# Mutating a nanobody against a bacterial phosphoribosyltransferase domain-containing protein

Target sequence: MSGPVGVLLDLLFPPKCVFCGRLLTSGERDFCARCQRELPWLAGPEAEQTGEFFTLCASPLAYRDQVRDSIRRYKFKGRQGYHKAYGRLVAQCVHDHLDGRWDLITWVPLSDQRRRERGYDQAFLLASAAALELGEVAVETLRKGRNTEAQSGLDGDAARRANVLGAYTAVDAELVEGKRVLLIDDVITTGATISECARILRTVGAREVVCATLARARG

Starting nanobody, numbered sequentially rather than by an antibody scheme: QLQLQESGPGLVKPSETLSLTCTVSGGSVNIRLRNWGWIRQPPGKGLEWIGHIGLGGITLYNPSLENRVTISVDTSKNQFSLKLSSVTAADTAVYYCARFYLGAFSGGDFVVRGQGTLVTVSS

All structures and binding outcomes here are computed predictions, not measurements.

## CDR2 and CDR1

The first mutant changes G to L at position 56 in CDR2, where the glycine only grazes target G27 and R29. The mutant is predicted to be about as able to bind as the starting design, which is retained. The leucine cannot be placed reliably, so its contacts offer no explanation.

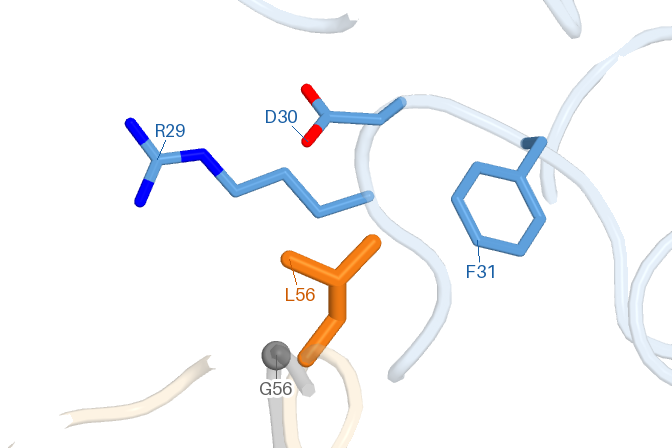
G to L at position 56 near target R29, D30 and F31, with the old residue gray, the new one orange and the target's residues blue. Dashes in these pictures mark polar contacts in a single prediction; the text goes by what most predictions agree on, which may be fewer bonds.

Next is N to Q at position 35 in CDR1, where the asparagine lightly touches target Q92. The mutation appears to have little effect on predicted binding and is not kept. The longer amide hydrogen-bonds to target Q36, and binder L33 gains contact with target H95, without any evident net benefit.

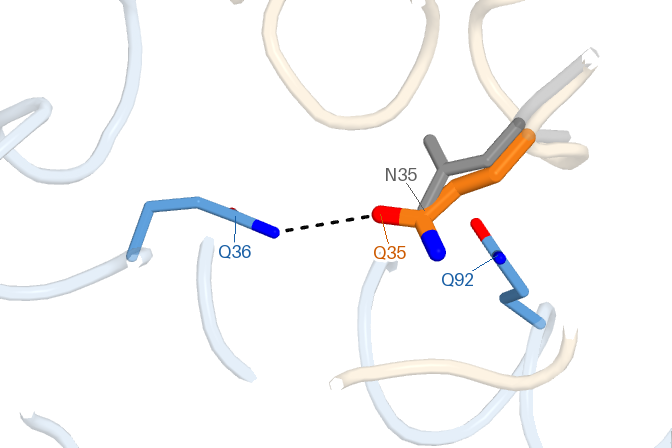
N to Q at position 35, with target Q36 and Q92.

A CDR2 double mutant combines L to T at position 55 with G to K at position 56. The leucine rests against target F31, and the glycine skims target G27 and R29. With both mutations in place, the target is modelled as less well engaged than by the starting design, so they are dropped. Neither new residue has a dependable placement. Losing hydrophobic contact with F31 may contribute, but so may the added charge.

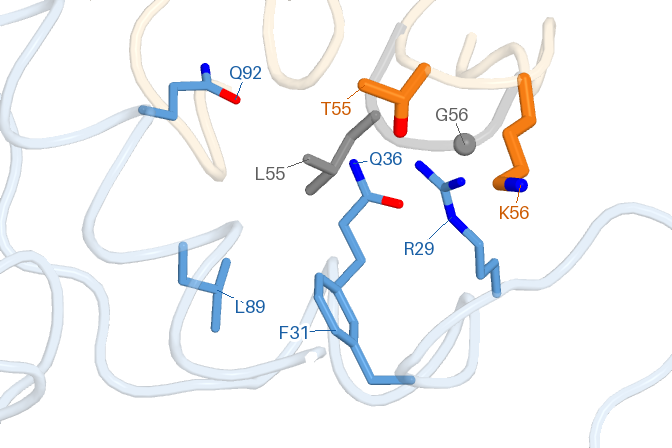
L to T at position 55 and G to K at position 56, overlaid on the earlier pose, with target R29, F31, Q36, L89 and Q92.

## CDR3 and CDR2 around target R37 and D96

F to R at position 105 replaces a CDR3 ring that lies against target R37. The mutation is predicted to be favorable for binding and gives the best design so far. The arginine still lies along R37 and adds hydrogen bonds to the target backbone at Q36 and R37. Binder L60 also meets R37, while binder L33 shifts from target R88 to H95. A long, flexible chain probably fits here better than a rigid ring, even beside a like charge.

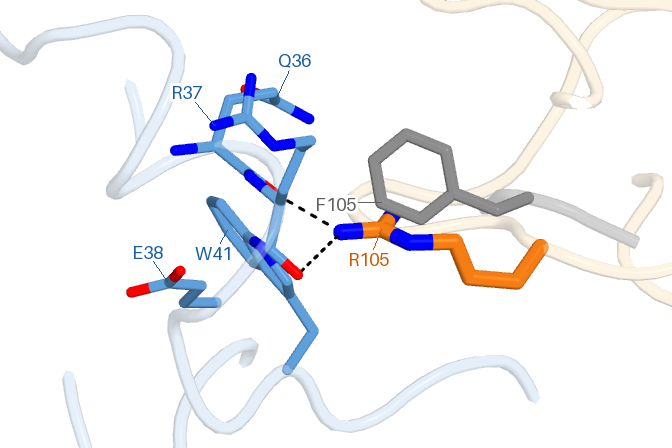
F to R at position 105, with target Q36, R37, E38 and W41.

Y to R at position 101 replaces another CDR3 ring, this one nestled against target A43, G44, D96 and H97. The mutant is expected to be far less able to bind than the best design so far, and the tyrosine stays. The arginine's placement is uncertain. This site likely needs broad aromatic packing, which a positive charge near D96 does not replace.

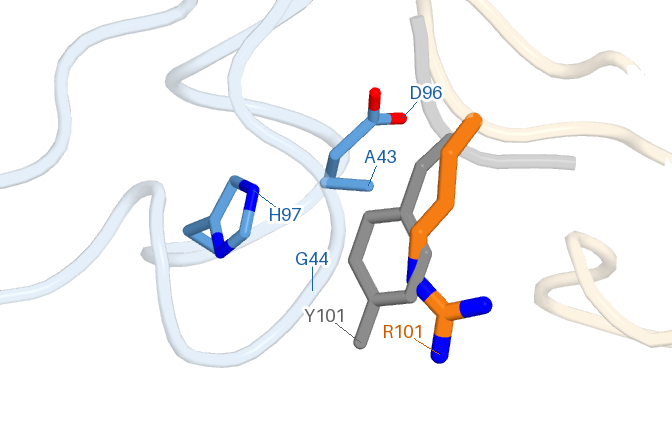
Y to R at position 101, with target A43, G44, D96 and H97.

L to I at position 60 alters a CDR2 residue that leans on target R37. It appears to leave predicted binding about the same and is set aside. The isoleucine only brushes target Q36, suggesting that the leucine's contact with R37 contributes little in this design.

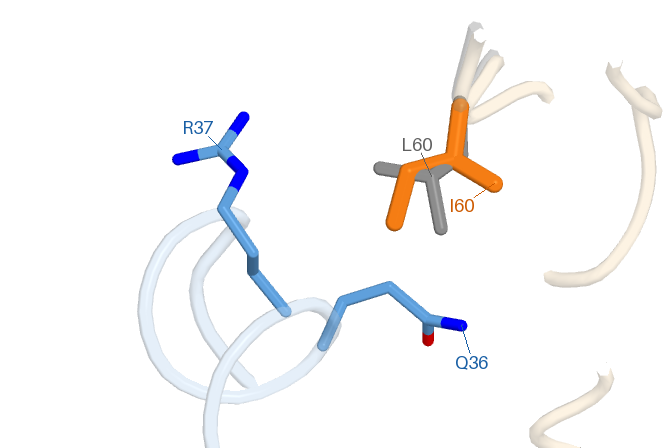
L to I at position 60, with target Q36 and R37.

R to K at position 99 changes a CDR3 residue that forms a salt bridge with target D96 and a hydrogen bond to the backbone of target H95. With lysine in place, modelled engagement roughly matches the best design so far, which keeps its arginine. The lysine hydrogen-bonds to H95 without the salt bridge. Binder L33 gains contact with target Q92, while binder L60 leaves target R37 and binder R105 loses its bond to target Q36. These gains and losses may cancel.

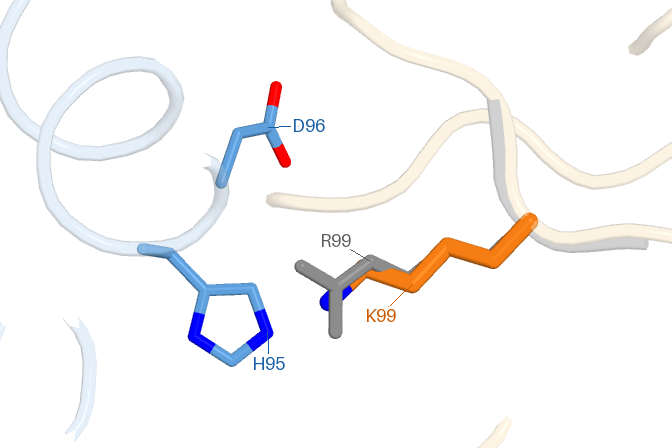
R to K at position 99, with target H95 and D96.

V to L at position 111 lengthens a CDR3 side chain that sits against target D96. The mutation is computed to be favorable for binding and is carried forward. The leucine keeps that contact, and binder L33 now reaches target A91. Binder R32 no longer sits close to the like charges of target R29 and R88, though binder R105 loses its hydrogen bond to target R37. The benefit may come from a small repositioning that eases repulsion.

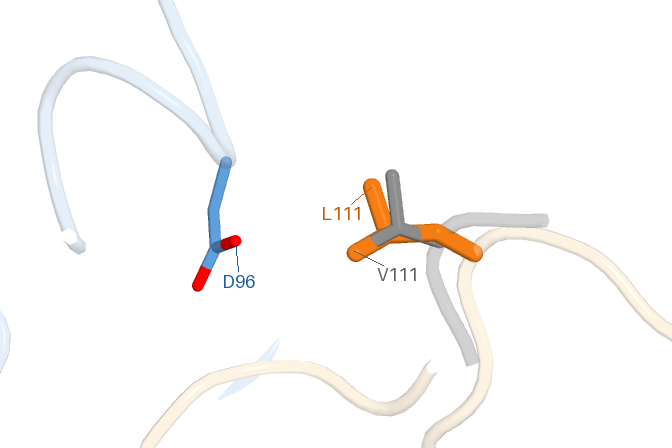
V to L at position 111, with target D96.

## CDR1 and its partner loops along the target helices

R to S at position 34 shortens a CDR1 residue that makes only glancing contact with target Q92 and H95. The mutant is predicted to be better able to bind and becomes the best design so far. Serine touches the same residues just as lightly. Binder R99 regains its hydrogen bond to the H95 backbone, while binder L55 and L60 lose their packing against target F31 and R37, respectively. The contacts do not clearly explain the gain, though shedding a bulky, unpaired charge may help.

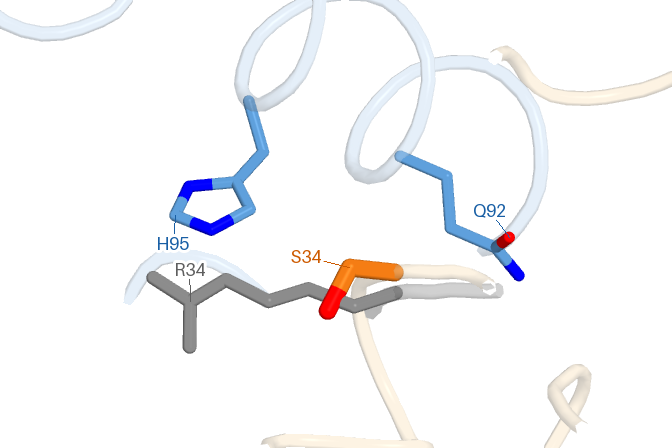
R to S at position 34, with target Q92 and H95.

The next mutant pairs Y to N at position 101 with L to K at position 111. Both original CDR3 residues contact target D96, and the tyrosine also covers target G44 and H97. The pair appears to impair predicted binding severely and is discarded. Neither replacement can be positioned with confidence. The surface around D96 seems to prefer nonpolar packing despite its charge, although the two mutations' effects cannot be separated.

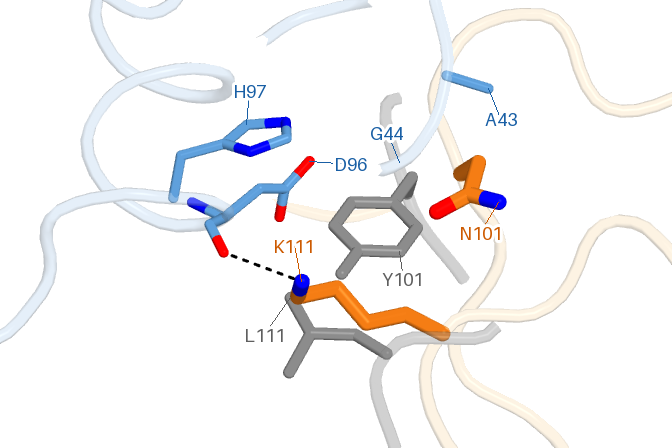
Y to N at position 101 and L to K at position 111, with target A43, G44, D96 and H97.

R to N at position 32 comes together with L to I at position 60. The CDR1 arginine forms a salt bridge with target E133 and bonds to its backbone, while the CDR2 leucine now rests on target Q36. With both mutations in place, the target is predicted to be better engaged than by the best design so far, and both are kept. The isoleucine holds the Q36 contact, and the asparagine merely skims target R29 and Q92. Isoleucine alone was neutral in an earlier design, which tentatively points to position 32. Removing positive charge near R29 may outweigh the lost salt bridge.

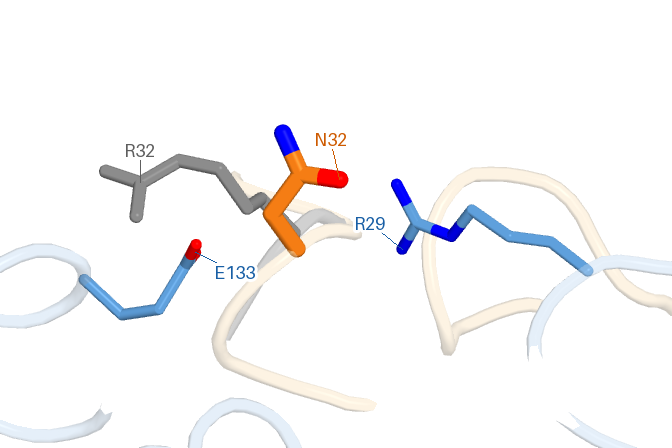
R to N at position 32, with target R29 and E133.

## CDR3 and CDR1 across the target face

Two CDR3 mutations follow, R to M at position 105 and G to D at position 108. By now the arginine only grazes target W41, and the glycine has no consistent target contact. The pair is modelled as favorable for binding and is carried forward. Methionine lies against target R37, while the aspartate finds no steady partner. R37 also gains packing from binder I60, a hydrogen bond from the backbone of binder Y61 and a salt bridge with binder framework residue E66. Both mutations make the nanobody less positive, which may help it close around R37, but neither can be credited alone.

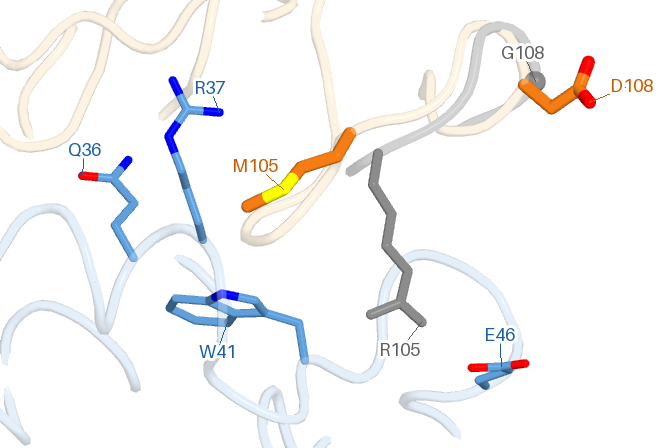
R to M at position 105 and G to D at position 108, with target Q36, R37, W41 and E46.

Another CDR3 mutant combines L to F at position 102 with A to I at position 104. The leucine sits among target W41, P60, L89 and Q92, with its backbone bonded to target D96, and the alanine just reaches target A43. The mutant is expected to be far less able to bind than the best design so far and is dropped. Phenylalanine reaches target F31 but loses P60 and the D96 bond, while isoleucine presses on A43. Binder I60, Y61 and E66 all lose target R37. The added bulk probably shifts the nanobody out of its close fit.

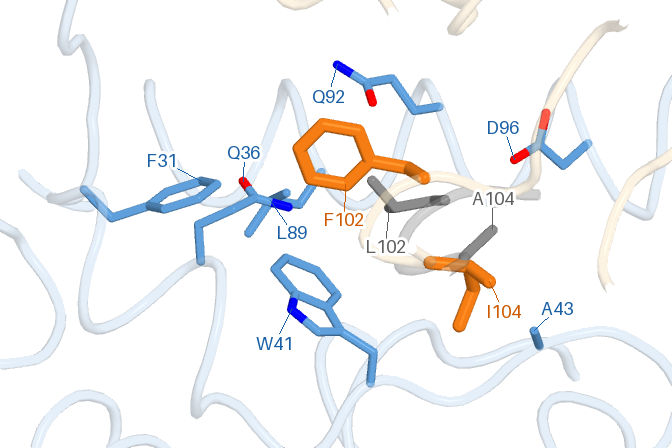
L to F at position 102 and A to I at position 104, with target F31, W41, A43, L89, Q92 and D96.

L to Y at position 111 puts a ring where the CDR3 leucine meets target D96. It appears to impair predicted binding, so the leucine remains. Tyrosine makes only faint contact with D96, and binder L33 loses target E133. Since leucine also outperforms valine, the site seems to suit an intermediate size.

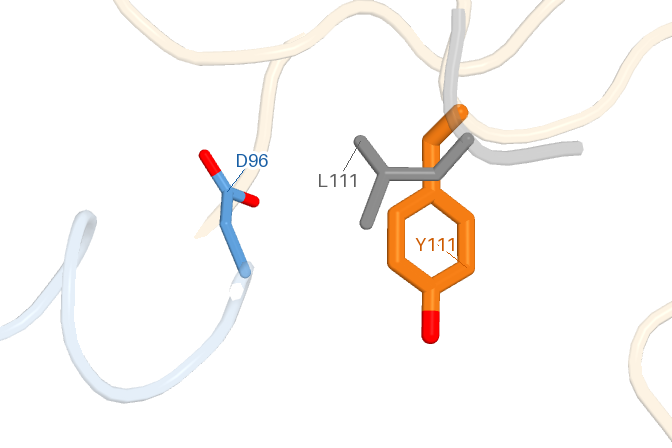
L to Y at position 111, with target D96.

M to A at position 105 trims the CDR3 side chain lying along target R37. With alanine in place, modelled engagement is worse than in the best design so far, and methionine stays. Alanine makes no lasting target contact, and binder I60, Y61 and E66 lose their hold on R37. The methionine's reach likely supports this whole cluster.

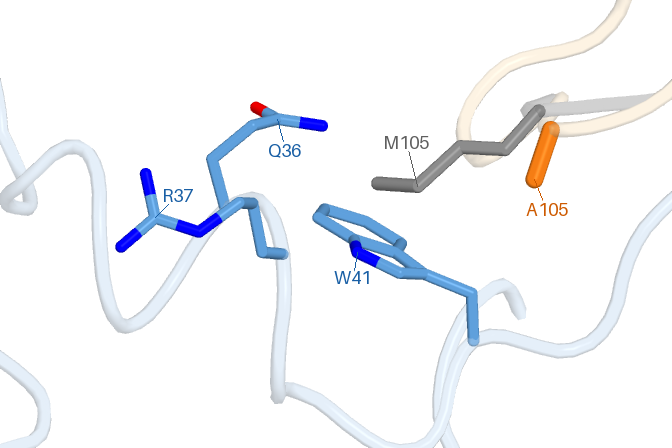
M to A at position 105, with target Q36, R37 and W41.

L to W at position 33 is paired with L to H at position 111. The CDR1 leucine contacts target A91, H95 and E133, and the CDR3 leucine contacts target D96. The pair is predicted to be strongly unfavorable for binding and is not kept. Tryptophan spreads over target A91, Q92, H95 and L134, and histidine bonds to the D96 backbone. Binder S34, L55 and I58 gain contacts, but binder L55 loses its bond to target R29, and binder I60 and Y61 lose target R37. Either mutation may push the nanobody into a poorer fit.

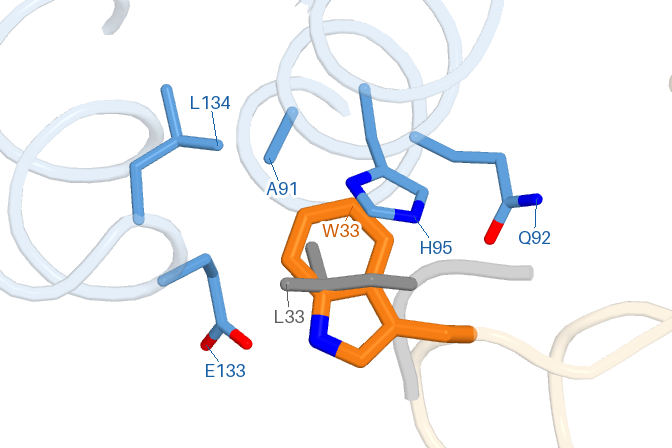
L to W at position 33, with target A91, Q92, H95, E133 and L134.

## The whole interface

The best design overall carries N32, S34, I60, M105, D108 and L111. It is predicted to bind far better than the start, with a confidently modelled interface.

Final sequence: QLQLQESGPGLVKPSETLSLTCTVSGGSVNINLSNWGWIRQPPGKGLEWIGHIGLGGITIYNPSLENRVTISVDTSKNQFSLKLSSVTAADTAVYYCARFYLGAMSGDDFLVRGQGTLVTVSS

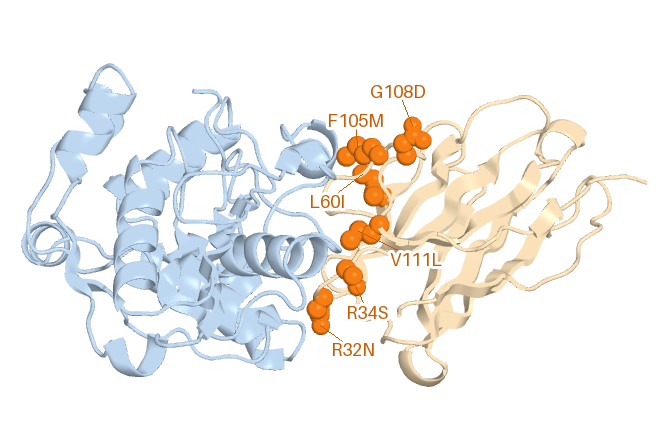
The final complex, with the target pale blue, the binder pale orange and side chains that differ from the start as orange spheres.

The predictions favor a CDR3 core of aromatic Y101 against target G44, D96 and H97, aliphatic L102 against target W41 and L89, and medium-sized L111 against D96. Binder R99 pairs with D96, though lysine is tolerated. Around target R37, they favor a long, flexible side chain at binder position 105, supported by binder I60, the Y61 backbone and acidic E66. Binder L33 and L55 supply nonpolar packing against target H95 and F31, respectively, and binder N35 hydrogen-bonds to target Q92.

The favored designs also carry less positive charge, with small polar residues at binder positions 32 and 34. The predictions argue against arginine at 101, alanine at 105 and tyrosine at 111. On the less specific evidence of double mutants, they also discourage extra bulk at 33, 102 and 104, polar replacements at 101 and 111, and threonine at 55 combined with lysine at 56.